The target is the C-terminal domain-containing protein of the large ribosomal subunit protein bL12 family from a vertebrate. Its site is a mostly helical surface where a hydrophobic patch lies among lysines and a few acidic residues.

Target sequence: MLNIPDMGMLQMAGASTRPAEGAAEADDEDVPLKLEKTHFTVRLTEIKGSDKVKLIKEVKACIPGINLVQAKKLVESLPQEIKANVVKEEAETLKASLEAAGGGVVVD

The starting design is an 89-residue minibinder that meets this site with helices 2 and 3: SYLKRRLYRAFYRIYRRLYRRYGYRDERAAEYIEALRDFLEEFEYVDENNYRRVREYAEAYLDVLEDLLEYIGDEEIWELYYEAYDIAN

Structure prediction before any mutation:
């Protein structure tokens, strides 16, 4: 009948019934799973600077395989996704370079 | 100061010939010619003493022009391209 529900002690391991609140040192198990993003999308949302050509050139540099006409069209039809599925370091680098060129940037 | 005026004259001459010869040929050529026009219109208002910005616009115009000329192949306009390139550099 009651199997050794001490096996149910496995449930009392807390992973199934309690988020790692009481197991702060197990935070690596729960905290990494609590929405720690590993990949981001960089979006250009506005033109803040007065040098539109500088921003257009930077957009072309950020997107492999596009030409300057295509980059111009992107800048003229904001908001636009510049690059998706990039790691945090790359996303911050792209944001910094686009902001330096006069763009308003969102990373999400 | 004379750099911007020389470039503007060269670019306007190129644009006018492109529009006349290829403005009605196909949508791809028209798209490139429109971009050249837009850069030329913006270039007109660039401060002639801001040499970095003058060259920046010139490089953008020449970049689009090179792509267009690779598509359409016009030997006379290629010569005008190299003249403008020399002025910019």
């Amino acid at each position: 009948m009651l199997n050794i529900p001490d096996m149910g002690m496995l449930q009392m391991a807390g992973a199934s019934t309690r988020p790692a609140e009481g197991a702060a040192e197990a935070d690596d198990e729960d905290v990494p799973l609590k929405l720690e993003k590993t990949h981001f999308t960089v979006r250009l949302t506005e033109i803040k600077g007065s040098d539109k050509v500088k921003l257009i050139k930077e957009v072309k540099a950020c997107i492999p395989g596009i030409n300057l006409v295509q980059a111009k069209k992107l800048v003229e039809s904001l908001p636009q996704e510049i690059k998706a599925n990039v790691v945090k370091e790359e996303a911050e680098t792209l944001k910094a370079s686009l902001e330096a060129a006069g763009g308003g940037v969102v990373v999400d | 100061s004379y750099l911007k005026r020389r470039l503007y004259r060269a670019f306007y001459r190129i644009y006018r010939r492109l529009y006349r010869r290829y403005g009605y040929r196909d949508e791809r050529a028209a798209e490139y010619i429109e971009a050249l026009r837009d850069f030329l219109e913006e270039f007109e208002y660039v401060d002639e003493n801001n040499y970095r910005r003058v060259r920046e616009y010139a490089e953008a115009y020449l970049d689009v022009l090179e792509d267009l000329l690779e598509y359409i192949g016009d030997e006379e306009i290629w010569e005008l391209y190299y003249e403008a390139y020399d002025i910019a550099n």

All structures and binding effects here are inferred by computation, not observed in experiments. Each mutant is compared with its parent, the best design up to that point, and every replacement is in the binder.

## Mutant 1: A60->G

Problem. Binder A60, in helix 3, grazes target V53, K57 and L68. Is the A60->G mutant predicted to bind worse than the parent?

Solution. Yes, worse, so the parent stays. The mutant cannot be placed reliably on the target, leaving its contacts unknown. Glycine removes a methyl group and makes the backbone more flexible, which may unsettle the helix facing the patch.

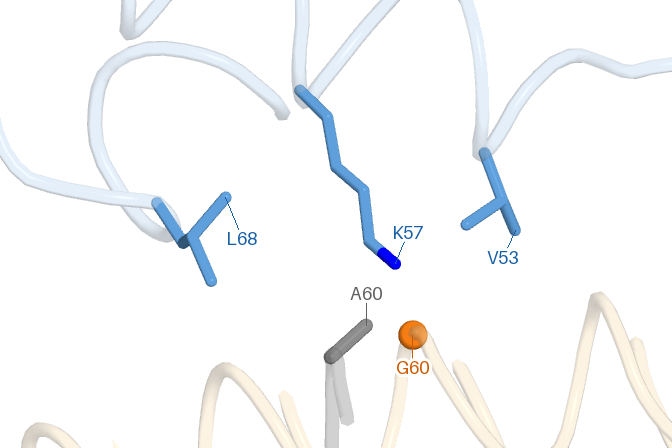
A60->G beside target V53, K57 and L68, with the old side chain gray, the new one orange and target residues blue. In every panel, a dashed line is a polar contact in that particular model; the description keeps to bonds found in a majority of the models.

## Mutant 2: E42->D and E56->Q

Problem. Binder E42, in helix 2, forms a salt bridge with target K52 near the like-charged E76. Binder E56, in helix 3, lies near target D51, rests against V53, K54 and K57, and has a backbone hydrogen bond to K57. Would a mutant with E42->D and E56->Q outcompete the parent?

Solution. No, it is predicted to lose, and no dependable binding arrangement emerges. The shorter aspartate may reach target K52 poorly, but the effects of the two replacements cannot be separated.

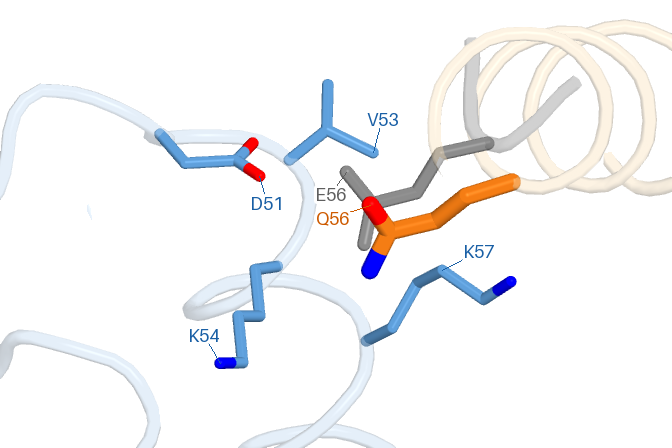
E56->Q with target D51, V53, K54 and K57.

## Mutant 3: Y57->W

Problem. Binder Y57, in helix 3, leans on target V53. Which way does affinity move with Y57->W?

Solution. Predicted affinity moves downward, and the mutant's position on the target is uncertain. Tryptophan's larger ring system may not fit where tyrosine meets the valine.

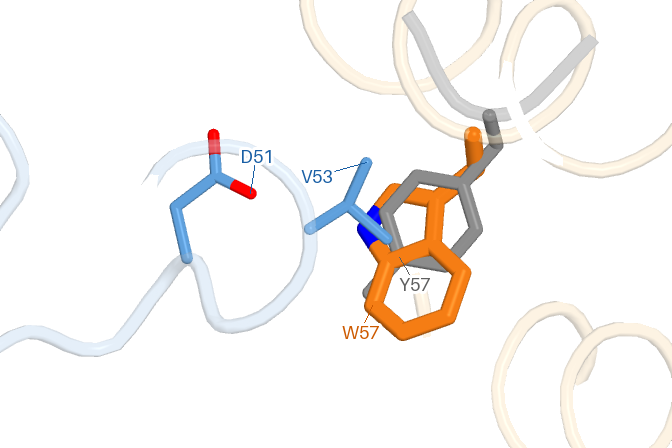
Y57->W with target D51 and V53.

## Mutant 4: E56->K

Problem. Binder E56 sits near the negative charge of target D51 while touching target V53, K54 and K57. Should E56->K be considered a gain-of-binding replacement?

Solution. No, the predicted loss is large, and there is no trustworthy complex to inspect. Lysine could complement target D51, but it would also bring a long, positive side chain beside target K54 and K57, where repulsion may dominate.

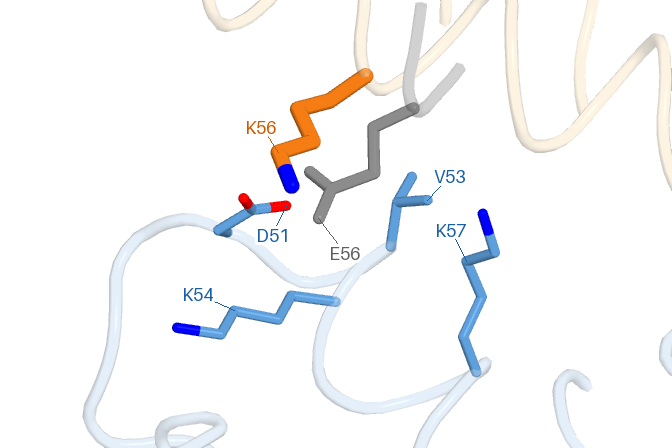
E56->K with target D51, V53, K54 and K57.

## Mutant 5: F39->Y

Problem. Binder F39, in helix 2, nestles among target V53, I56, L68 and K72. Is the F39->Y mutant expected to bind worse than the parent?

Solution. Yes, it is predicted to be far worse, with no clear placement. Tyrosine adds only a hydroxyl, which suggests that this largely nonpolar spot lacks either room or a hydrogen-bond partner for it.

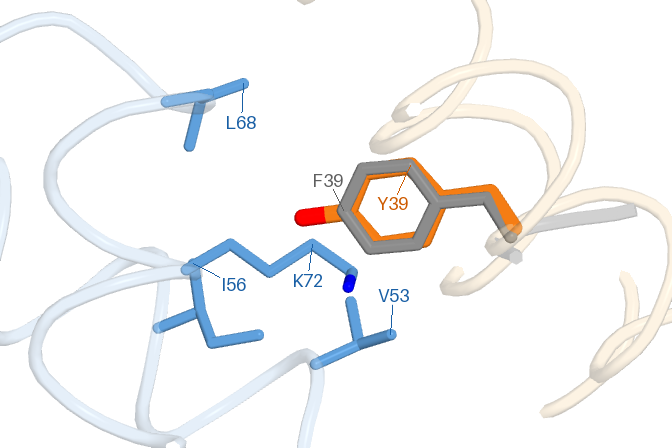
F39->Y with target V53, I56, L68 and K72.

## Mutant 6: Y32->H

Problem. Binder Y32, in helix 2, hydrogen-bonds to target N67 and lies against V69. Would the Y32->H mutant outcompete the parent?

Solution. Yes, it is predicted to, and it becomes the parent. H32 keeps the contact with target V69 but loses the bond to N67. A smaller ring may sit more comfortably here, though the contacts alone do not explain the gain.

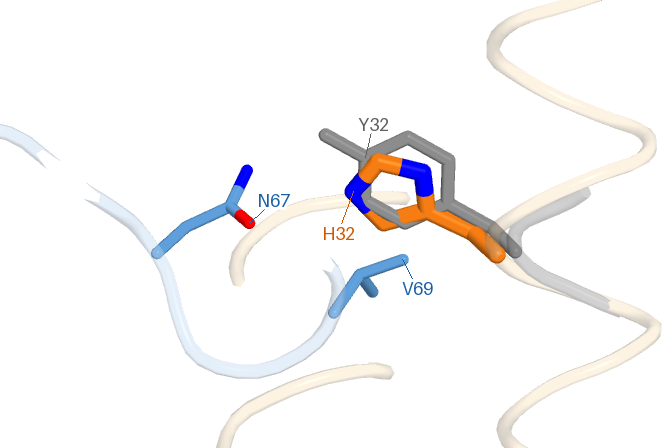
Y32->H with target N67 and V69.

## Mutant 7: H32->Y and Y57->R

Problem. Binder H32 touches target V69, and binder Y57 touches target V53. Where does affinity go with H32->Y and Y57->R together?

Solution. Computed affinity falls steeply, and the new contacts cannot be established. Restoring tyrosine at 32 undoes a favorable change, while arginine at 57 trades an aromatic ring for a positive charge near a lysine-rich surface. Both may contribute.

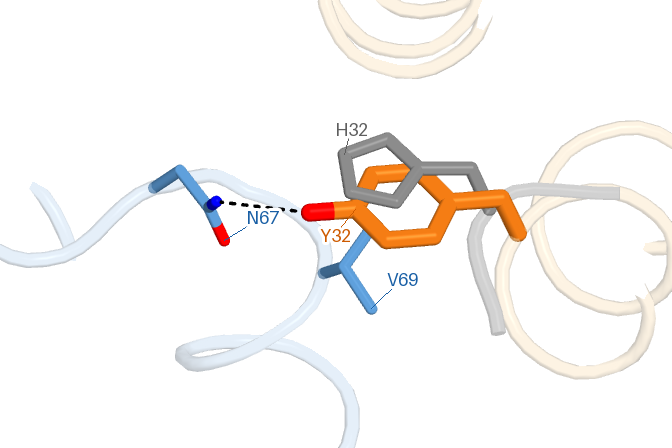
H32->Y with target N67 and V69.

## Mutant 8: A35->K

Problem. Binder A35, in helix 2, sits against target V69. Does A35->K count as a gain-of-binding replacement?

Solution. No, it is predicted to lose binding, and how the mutant docks is unresolved. Lysine may crowd a space suited to a methyl group, and its charge could repel target K72.

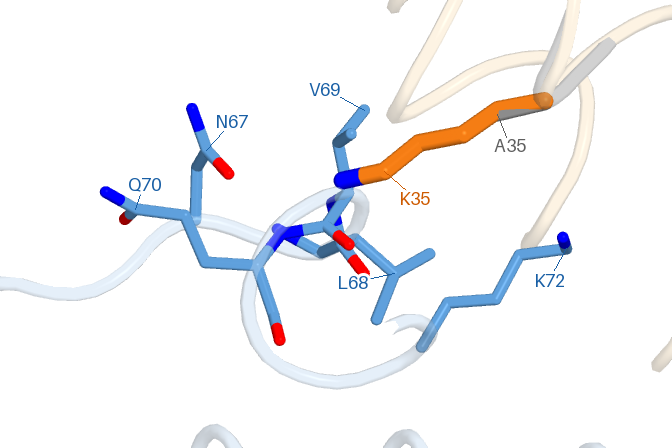
A35->K, laid onto the parent's pose, with target N67, L68, V69, Q70 and K72.

## Mutant 9: A35->S and F39->W

Problem. Binder A35 meets target V69, while binder F39, a helical turn away, contacts target V53, I56, L68 and K72. Is a mutant with A35->S and F39->W worse at binding than the parent?

Solution. Yes, predicted binding is much worse, without a reliable bound structure. Serine adds polarity beside a valine, and tryptophan may overfill the space around phenylalanine. Neither is tested alone, so either could be responsible.

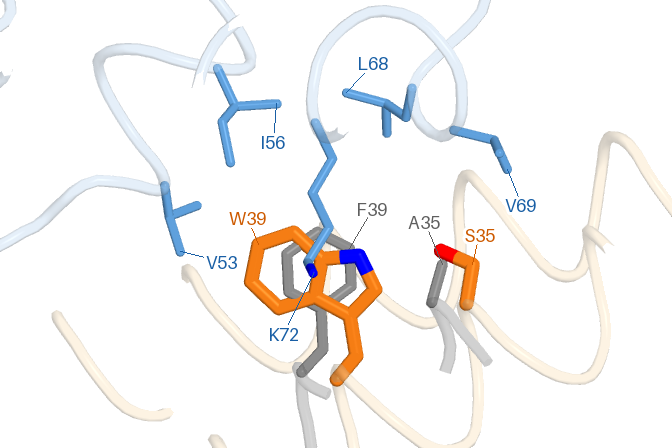
F39->W and A35->S with target V53, I56, L68, V69 and K72.

## Mutant 10: E59->L

Problem. Binder E59, in helix 3, makes a salt bridge with target K57. Would the E59->L mutant beat the parent to the target?

Solution. No, it is expected to lose. Its placement is doubtful, but leucine cannot form a salt bridge, so the missing charge pair is a likely cause.

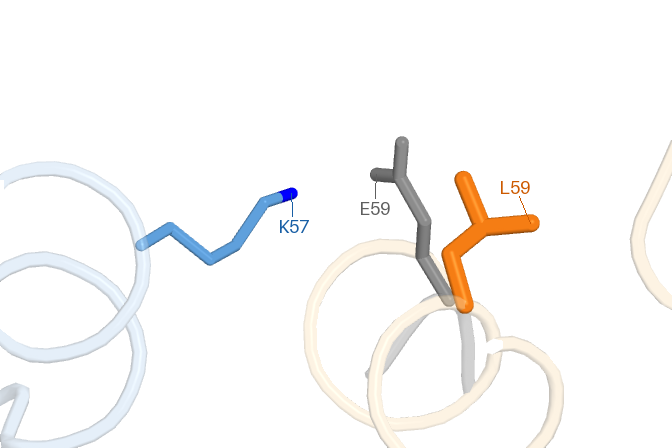
E59->L with target K57.

## Mutant 11: E56->S

Problem. In the current parent, binder E56 lies near target D51, touches V53 and K54, and has a backbone hydrogen bond to K57. In which direction does E56->S move affinity?

Solution. Upward in the prediction, so the parent now carries H32 and S56. Serine gives up the packing against target V53 and K54, keeps the backbone bond and adds another hydrogen bond to K57. It plausibly relieves repulsion from target D51 without introducing lysine's positive charge. Glutamine is also neutral, but it is longer and appears only alongside E42->D.

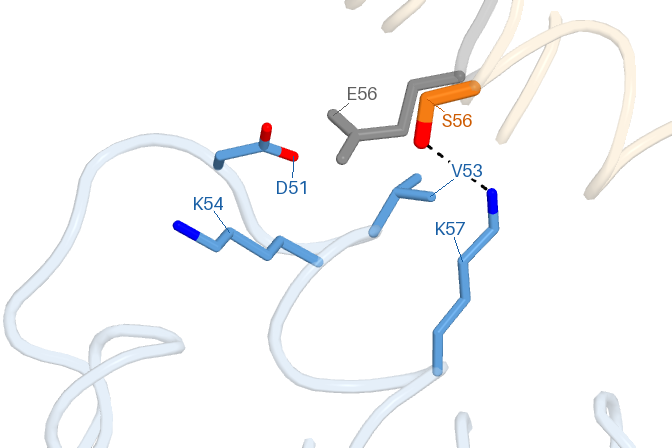
E56->S with target D51, V53, K54 and K57.

## Mutant 12: R53->L

Problem. Binder R53, in helix 3, hydrogen-bonds to the backbone of target S50 and lies against D51, forming a salt bridge with it. Should R53->L be regarded as a gain-of-binding replacement?

Solution. Yes, it gains predicted binding and is carried forward. L53 loses both polar interactions and only brushes target D51, while binder A35 picks up a contact with target V69. The local contacts do not account for the gain. Shedding a positive charge near this lysine-rich site may help, as may a small shift in the binder's seating.

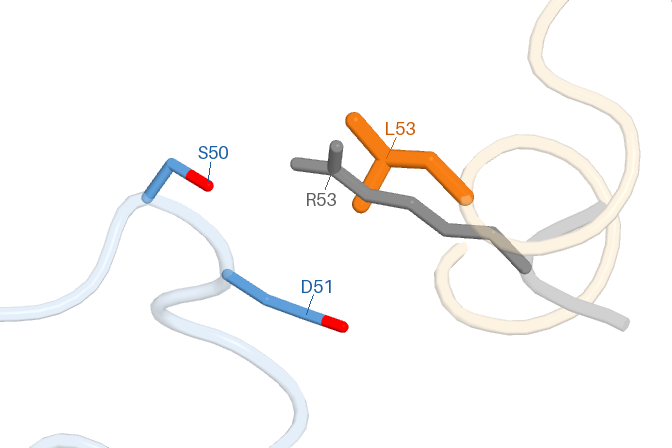
R53->L with target S50 and D51.

## Mutant 13: R52->H and V64->I

Problem. In helix 3, binder R52 just reaches target D51, and binder V64 rests on target L68 and V69. Does a mutant with R52->H and V64->I bind worse than the parent?

Solution. Yes, modelled binding is far worse. H52 and I64 keep the same partners, but binder A35 loses contact with target K72. Isoleucine's extra carbon might wedge the surfaces apart, although an effect of H52 cannot be excluded.

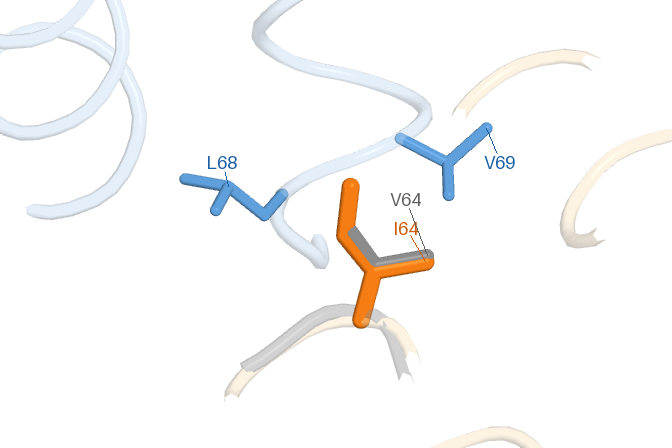
V64->I with target L68 and V69.

## Mutant 14: L40->T and D63->E

Problem. Binder L40, in helix 2, has no lasting contact with the target, while binder D63, in helix 3, touches target L68. Would a mutant with L40->T and D63->E outcompete the parent?

Solution. Yes, the prediction says it would, and both replacements enter the parent. E63 retains the contact with target L68 and adds a salt bridge to K60, while T40 still makes no regular contact. Glutamate's longer reach is a plausible explanation, but no mutant isolates it from L40->T.

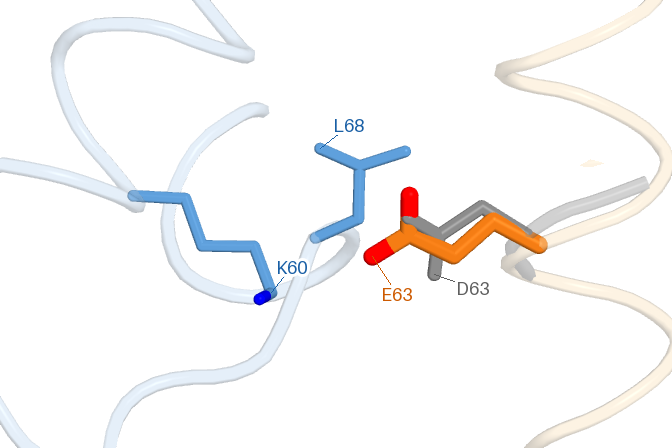
D63->E with target K60 and L68.

## Mutant 15: E41->R

Problem. Binder E41, in helix 2, has no consistent partner on the target. Which way does affinity move with E41->R?

Solution. Predicted affinity stays about where it is, and the parent is kept. R41 finds no steady partner either, which probably explains why reversing the charge matters little.

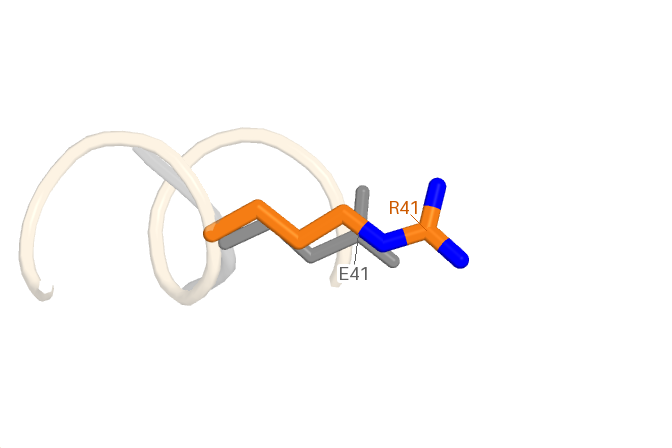
E41->R, with no target residue near enough to draw.

## Mutant 16: Y85->L

Problem. Binder Y85, in helix 4, makes no persistent target contact. Is Y85->L a gain-of-binding replacement?

Solution. No, its computed effect is roughly neutral, and it is not retained. L85 likewise does not engage the target, so the aromatic ring appears unimportant to the interface.

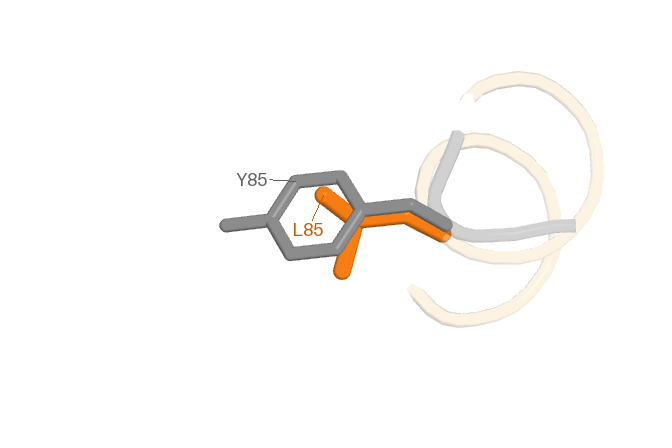
Y85->L, with no target residue close enough to show.

## Mutant 17: E70->Y

Problem. Binder E70, in helix 3, does not regularly touch the target. Is the E70->Y mutant worse at binding than the parent?

Solution. No, they are predicted to be comparable, and the parent stays. Y70 gains no stable contact, presumably because it lies beyond the stretch of helix that meets the site.

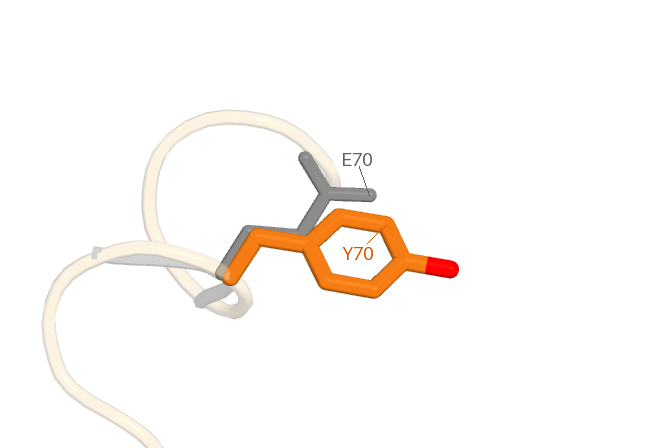
E70->Y, with no target residue within drawing range.

## The resulting design

The best design overall is mutant 14, carrying Y32->H, L40->T, R53->L, E56->S and D63->E. It is predicted to bind far better than the starting design, and its interface is modelled with confidence.

Final sequence: SYLKRRLYRAFYRIYRRLYRRYGYRDERAAEHIEALRDFTEEFEYVDENNYRLVRSYAEAYLEVLEDLLEYIGDEEIWELYYEAYDIAN

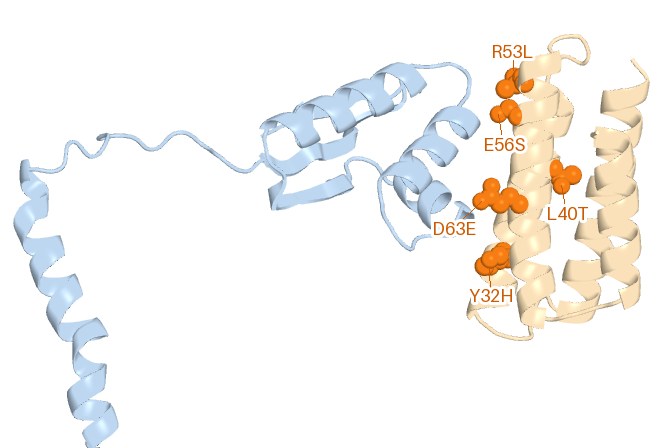
The whole final complex, with the target pale blue, the binder pale orange and side chains that differ from the start as orange spheres.

The predictions favor a closely fitted nonpolar center. Binder F39 sits against target I56 and K72, binder Y57 against V53, binder V64 against L68 and V69, and the small binder A35 against V69 and K72. Alanine is preferred to glycine at binder position 60, and histidine to tyrosine at position 32, beside target V69.

Around that center, they favor acidic side chains that reach the target's lysines: binder E31, D38, E42, E59 and E63 pair with target K73, K72, K52, K57 and K60, respectively. Only E59 among these is tested alone. Near target D51, leucine is favored at binder position 53 and a small, neutral serine at 56, although that serine is not among the final design's steady contacts.

The predictions argue against lysine at binder positions 35 and 56, a hydroxyl on the ring at 39, a larger ring at 57 and loss of the acid at 59. Extra bulk at 39 or 64 and arginine at 57 are also suspect, on the evidence of paired replacements only. The replacements tried outside the interface at 41, 70 and 85 leave predicted binding about the same.